# Shaping a minibinder against a DUF3168 domain-containing protein

The site on this Bacteroidota protein is made mostly of β-strands, with aromatic rings, methionines and isoleucines close to acidic side chains. A binder has to cover the greasy surface while accommodating charges that are costly to take out of water. Every structure and outcome here comes from computation, and no affinity has been measured.

Target sequence: MVIQHSTFNIQHSQIMIGKTITTILNSDASITADVADRIYPISSLAEGTPSIYYIIKFLQGNVKNGLGNAEWEITIMTMCNDYDSAWDLSFRIKEAFEMKLSQMVGTVKIVNVKDVTIEDEFEFNANETFGTLIKIRLKTNTLTA

Starting binder, 69 residues: MKKELKARLKELLKTSDDPEEILAFLEEIVEDNPEKAELYEAFKKNPGAKNPIHLGIIIAFIVFSFDDD

The binder's helix 1 lies along target residues D120 to N125, while its helix 4 covers a hydrophobic patch around target Y53, I55 and M77. Each design mutates the baseline, meaning the best design so far.

## Design 1: K14F and F61N

Binder K14 makes a salt bridge and a backbone hydrogen bond with target E123, and binder F61 sits among target I42, Y53, I55 and M77. The double mutant scores below the baseline and is dropped. No reliable pose emerges. Putting a polar amide in the hydrophobic patch is a plausible cost, but either mutation could be responsible.

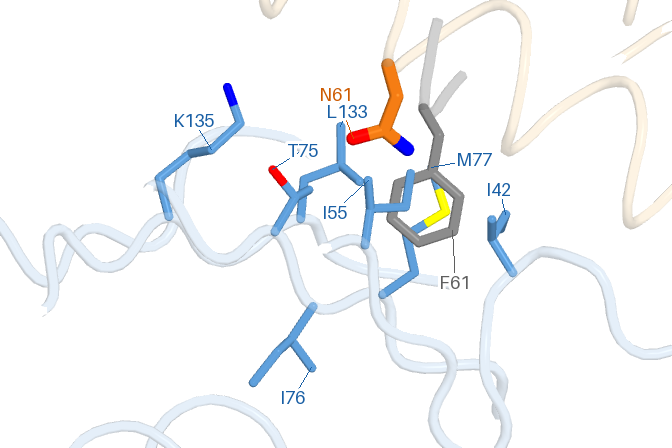
F61N near target I42, I55 and M77, with the old side chain gray, the new one orange and target residues blue. In every panel, a dashed line is a polar contact in that particular model; only those that persist from model to model count as bonds in the text.

## Design 2: S65W

Binder S65, on helix 4, only grazes target K57. Tryptophan scores level with the baseline, so serine stays. The ring reaches target I55, I56, K57, E73 and T75, while binder I58 loses target L45. Extra contact alone does not guarantee a better prediction.

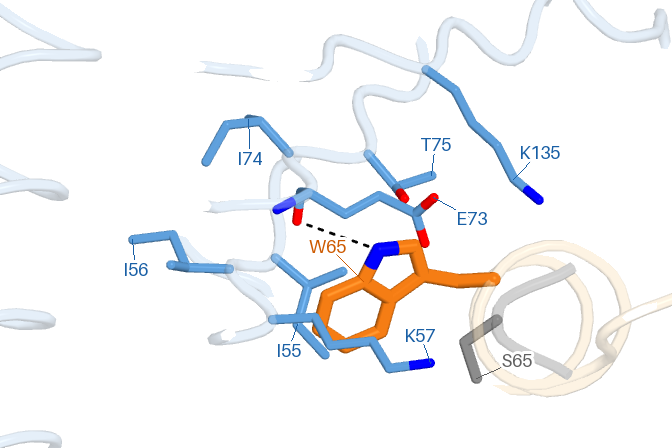
S65W beside target I55, K57, E73 and T75.

## Design 3: N46A

Binder N46, in a loop, rests against target L45. The mutation is expected to help and enters the baseline. Alanine keeps that contact and binder F43 joins it, although binder K14 loses its salt bridge. A methyl group may suit the neighboring leucine better than an amide does.

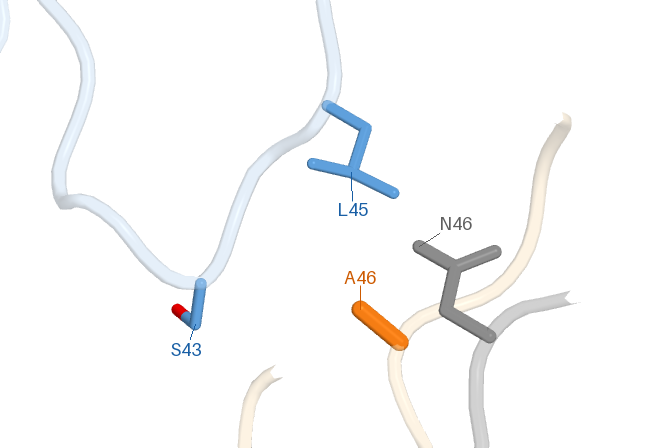
N46A near target S43 and L45, with the old binder laid onto the new pose.

## Design 4: I58G

Binder I58, on helix 4, leans on target I42. Glycine scores below the baseline and is set aside. It hardly reaches I42, and probably sacrifices both hydrophobic packing and helix stability.

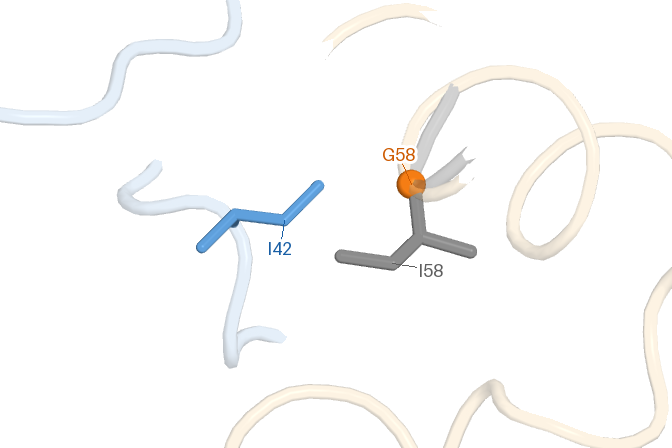
I58G opposite target I42.

## Design 5: K10L

Binder K10, on helix 1, lies against target D120 and F122 and forms a salt bridge with the aspartate. Leucine is expected to hurt badly, so lysine stays. The complex cannot be placed with confidence. Leucine offers hydrocarbon but no charge, suggesting that the ionic pairing matters.

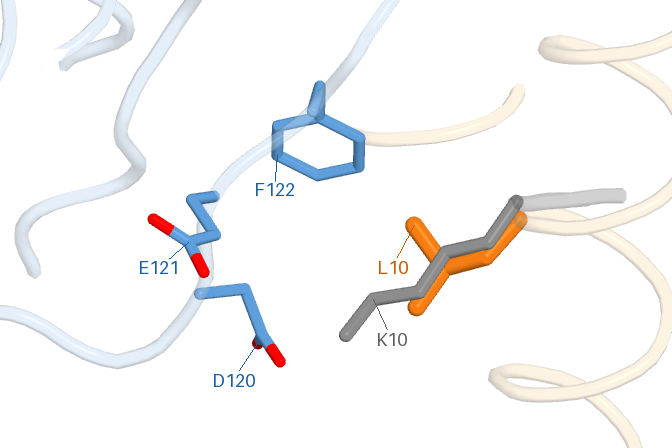
K10L beside target D120, E121 and F122.

## Design 6: K14I

In this baseline, binder K14 touches target E123 and shares a backbone hydrogen bond with it. The mutant scores below the baseline and is discarded. Isoleucine still touches E123 but loses the hydrogen bond. A branched, uncharged side chain may be a poor partner for this acidic spot.

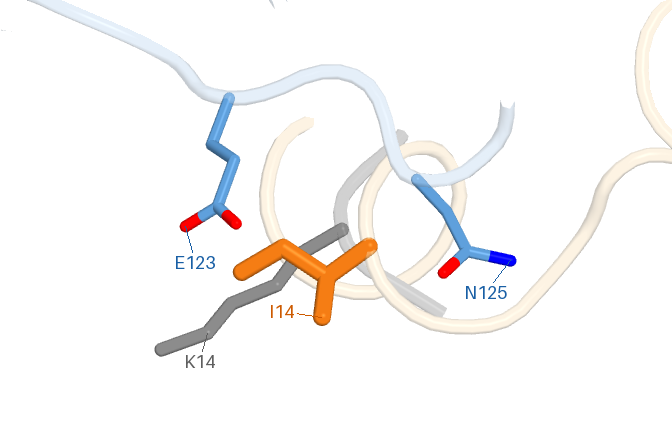
K14I near target E123 and N125.

## Design 7: K10P

Proline replaces binder K10, the partner of target D120 and F122. This design falls far below the baseline and is not kept. It yields no trustworthy pose. As with leucine, the missing charge is a likely cause, and proline may also distort helix 1.

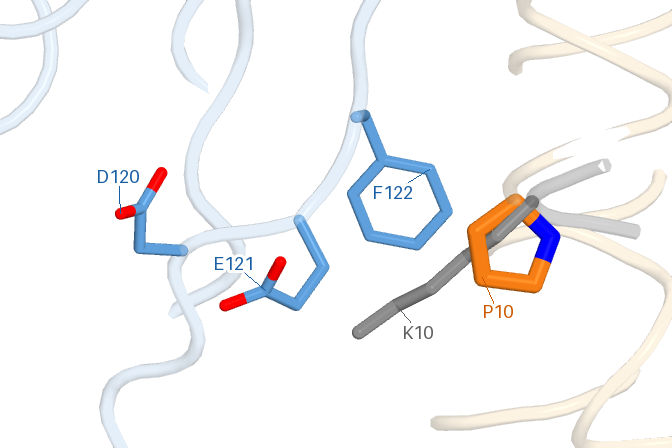
K10P alongside target D120, E121 and F122.

## Design 8: F64A

Binder F64, on helix 4, contacts target D120, F122 and L133, and its backbone hydrogen-bonds to target K135. Alanine scores above the baseline and is carried forward. It retains L133 and the hydrogen bond, while binder K6 now reaches D120. Removing the ring may give helix 1 better access to that aspartate.

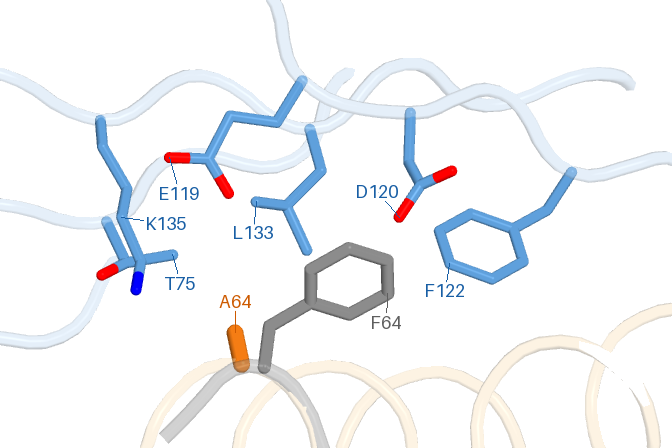
F64A among target D120, F122, L133 and K135.

## Design 9: A60T

Binder A60, on helix 4, tucks against target M77 and F122. Threonine is expected to hurt, and alanine remains. The partners are unchanged, so the contacts do not explain the result. A β-branched residue may fit the space or the helix less comfortably.

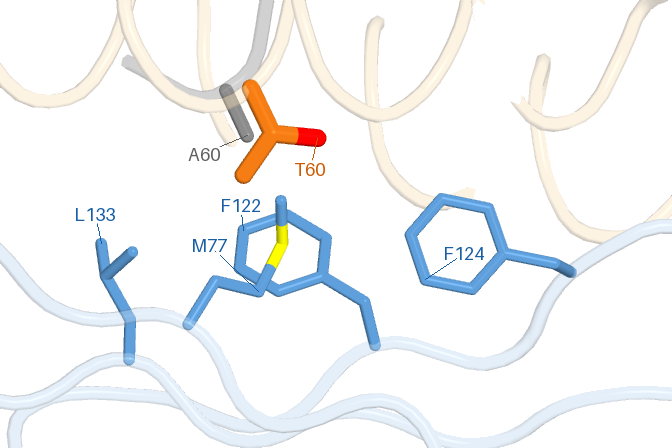
A60T beside target M77 and F122.

## Design 10: A46T and F61I

Binder A46 brushes target S43, while binder F61 spans target Y53 to I55 and T75 to M77. Together the mutations score far below the baseline, and neither is kept. T46 only skims target S43 and L45. I61 touches target I42, I55 and T75 but gives up Y53, Y54, I76 and M77. Losing the ring's broad coverage is the likelier cause, though it is not tested alone.

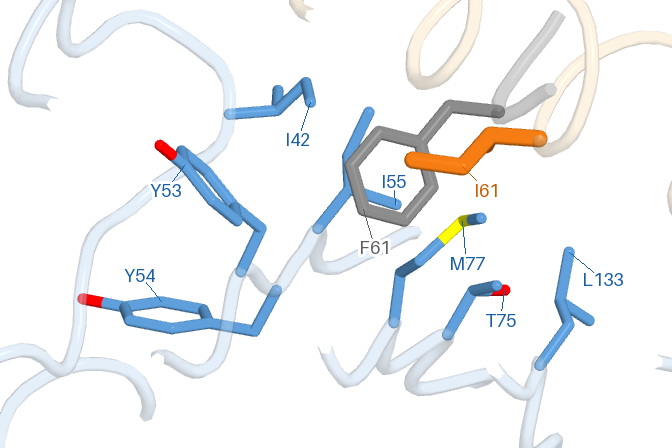
F61I among target I42, Y53, I55, T75 and M77.

## Design 11: L13I and N51T

Binder L13, on helix 1, touches target F124 and shares a backbone hydrogen bond with target N125. Binder N51, in a loop, has no lasting target contact. The pair scores above the baseline, and both are adopted. I13 keeps the old interactions and adds target F122, while binder K14 regains its salt bridge to E123 and loses its backbone bond. Better aromatic packing may explain the gain, but N51T could also contribute.

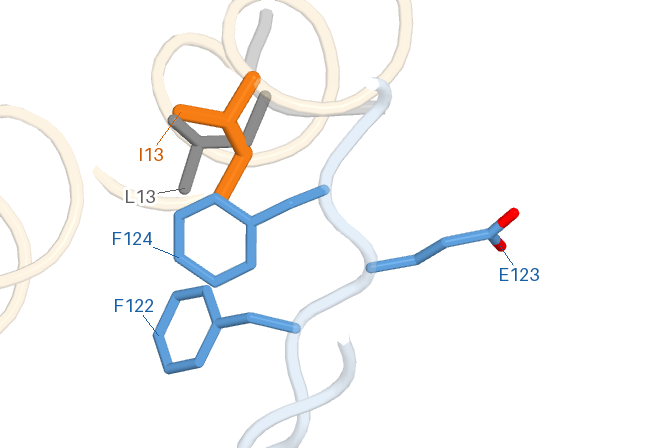
L13I against target F122, E123 and F124.

## Design 12: A60T and S65A

Binder A60 still meets target M77 and F122, and binder S65 lightly touches target K57. The combination is expected to hurt greatly and is dropped. T60 keeps both partners and A65 has no steady one. Binder K6 loses its packing against target D120, and binder D67 approaches the like-charged target E119. Threonine is already unfavorable alone, but the larger drop could also reflect S65A or the changed baseline.

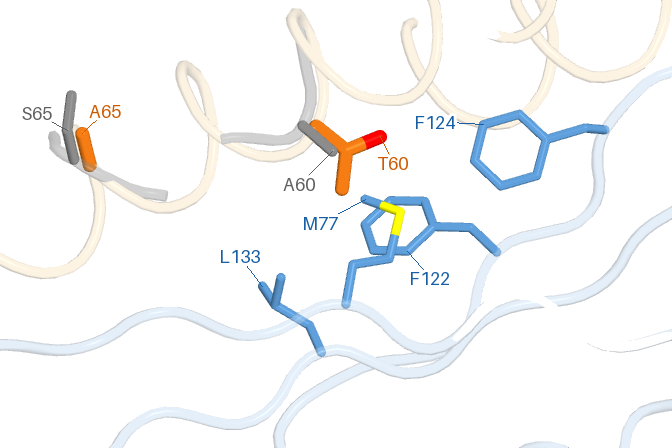
The A60T and S65A design near target M77, F122, F124 and L133.

## Design 13: K14R

Binder K14 now lies against target E123 and forms a salt bridge with it. Arginine scores about the same, leaving the baseline unchanged. It makes only glancing contact with target E123 and N125. Given the isoleucine result, a nearby positive charge may matter more than one exact pairing.

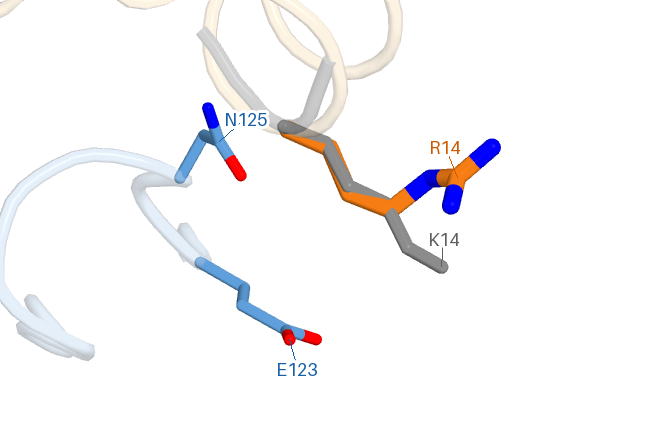
K14R near target E123 and N125.

## Design 14: D67P

Binder D67, in the terminal loop, has no stable partner on the target. The mutation makes no appreciable difference and is not retained. Proline also stays clear of the target, and is probably tolerated because it lies outside the helix.

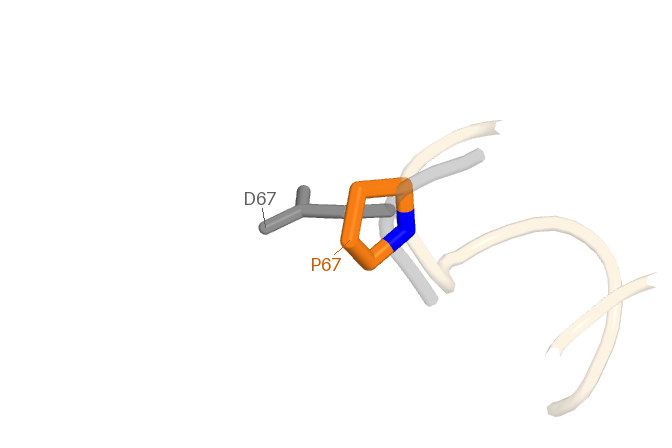
D67P, with no target residue close enough to draw.

## Design 15: K2E and K10Y

Binder K2 sits near the like-charged target K135, while binder K10 pairs with target D120 and touches F122. This design scores far below the baseline and is rejected. E2 makes no steady contact. Y10 touches both of lysine's partners and hydrogen-bonds to D120, but the pose shifts and binder L9 and I13 lose F122. Loss of the charge at position 10 fits the earlier results, although K2E's share is unknown.

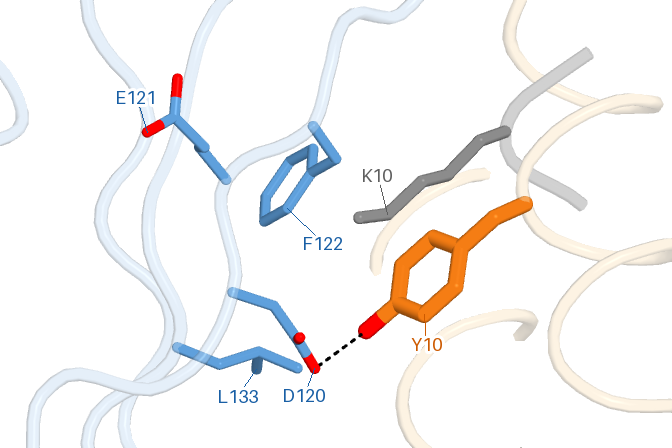
K10Y beside target D120, F122 and L133.

## Design 16: I53F and F66Y

Binder I53, on helix 4, contacts target F124 and T129, while binder F66, in a loop, has no persistent contact. The pair is expected to hurt severely, and the baseline stands. F53 keeps T129 and reaches target E47, T49, Y53 and M79, but leaves F124. Y66 remains unengaged, and binder F43 and A46 lose target L45 and S43. The larger ring may disturb neighboring packing, though the mutations' effects cannot be separated.

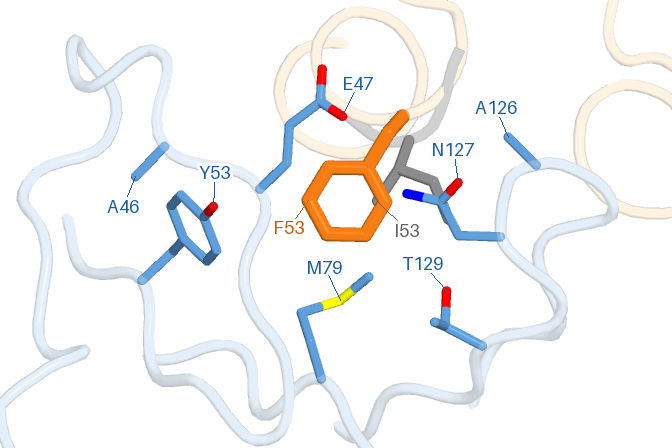
I53F among target E47, Y53, M79 and T129.

## The resulting binder

Design 11 is the best overall. It carries L13I, N46A, N51T and F64A, scores far above the start, and has a confidently predicted interface.

Final sequence: MKKELKARLKELIKTSDDPEEILAFLEEIVEDNPEKAELYEAFKKAPGAKTPIHLGIIIAFIVASFDDD

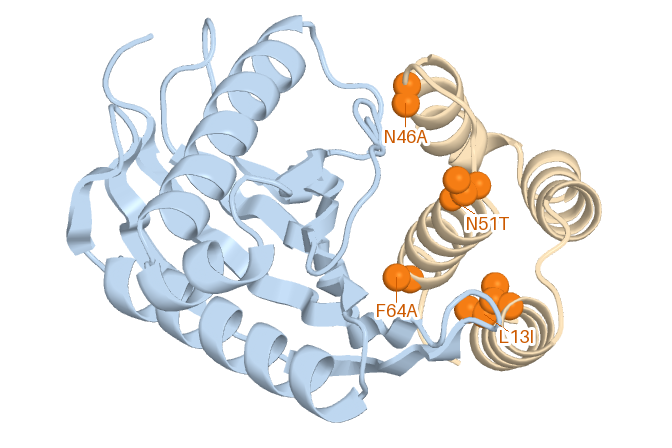
The final complex, with the target pale blue, the binder pale orange and side chains that differ from the start as orange spheres.

## What this target wants from a binder

The predictions favor a hydrophobic center on helix 4. Binder F61 spreads an aromatic ring across the patch around target I55 and M77, supported by aliphatic side chains at binder positions 53, 57 and 58. Small residues have their place too: alanine is preferred to the alternatives tried at binder positions 60 and 64, and to asparagine at loop position 46.

On helix 1, they favor positive charges facing the target's acids, above all binder K10 at target D120, with lysine or arginine at position 14 near target E123. Binder K6 adds a salt bridge to D120, and binder L9 and I13 supply hydrocarbon against target F122.

They argue against uncharged residues at binder positions 10 and 14, glycine at 58 and threonine at 60. With less certainty, because those mutations come in pairs, they also discourage removing the ring at 61 or adding one at 53.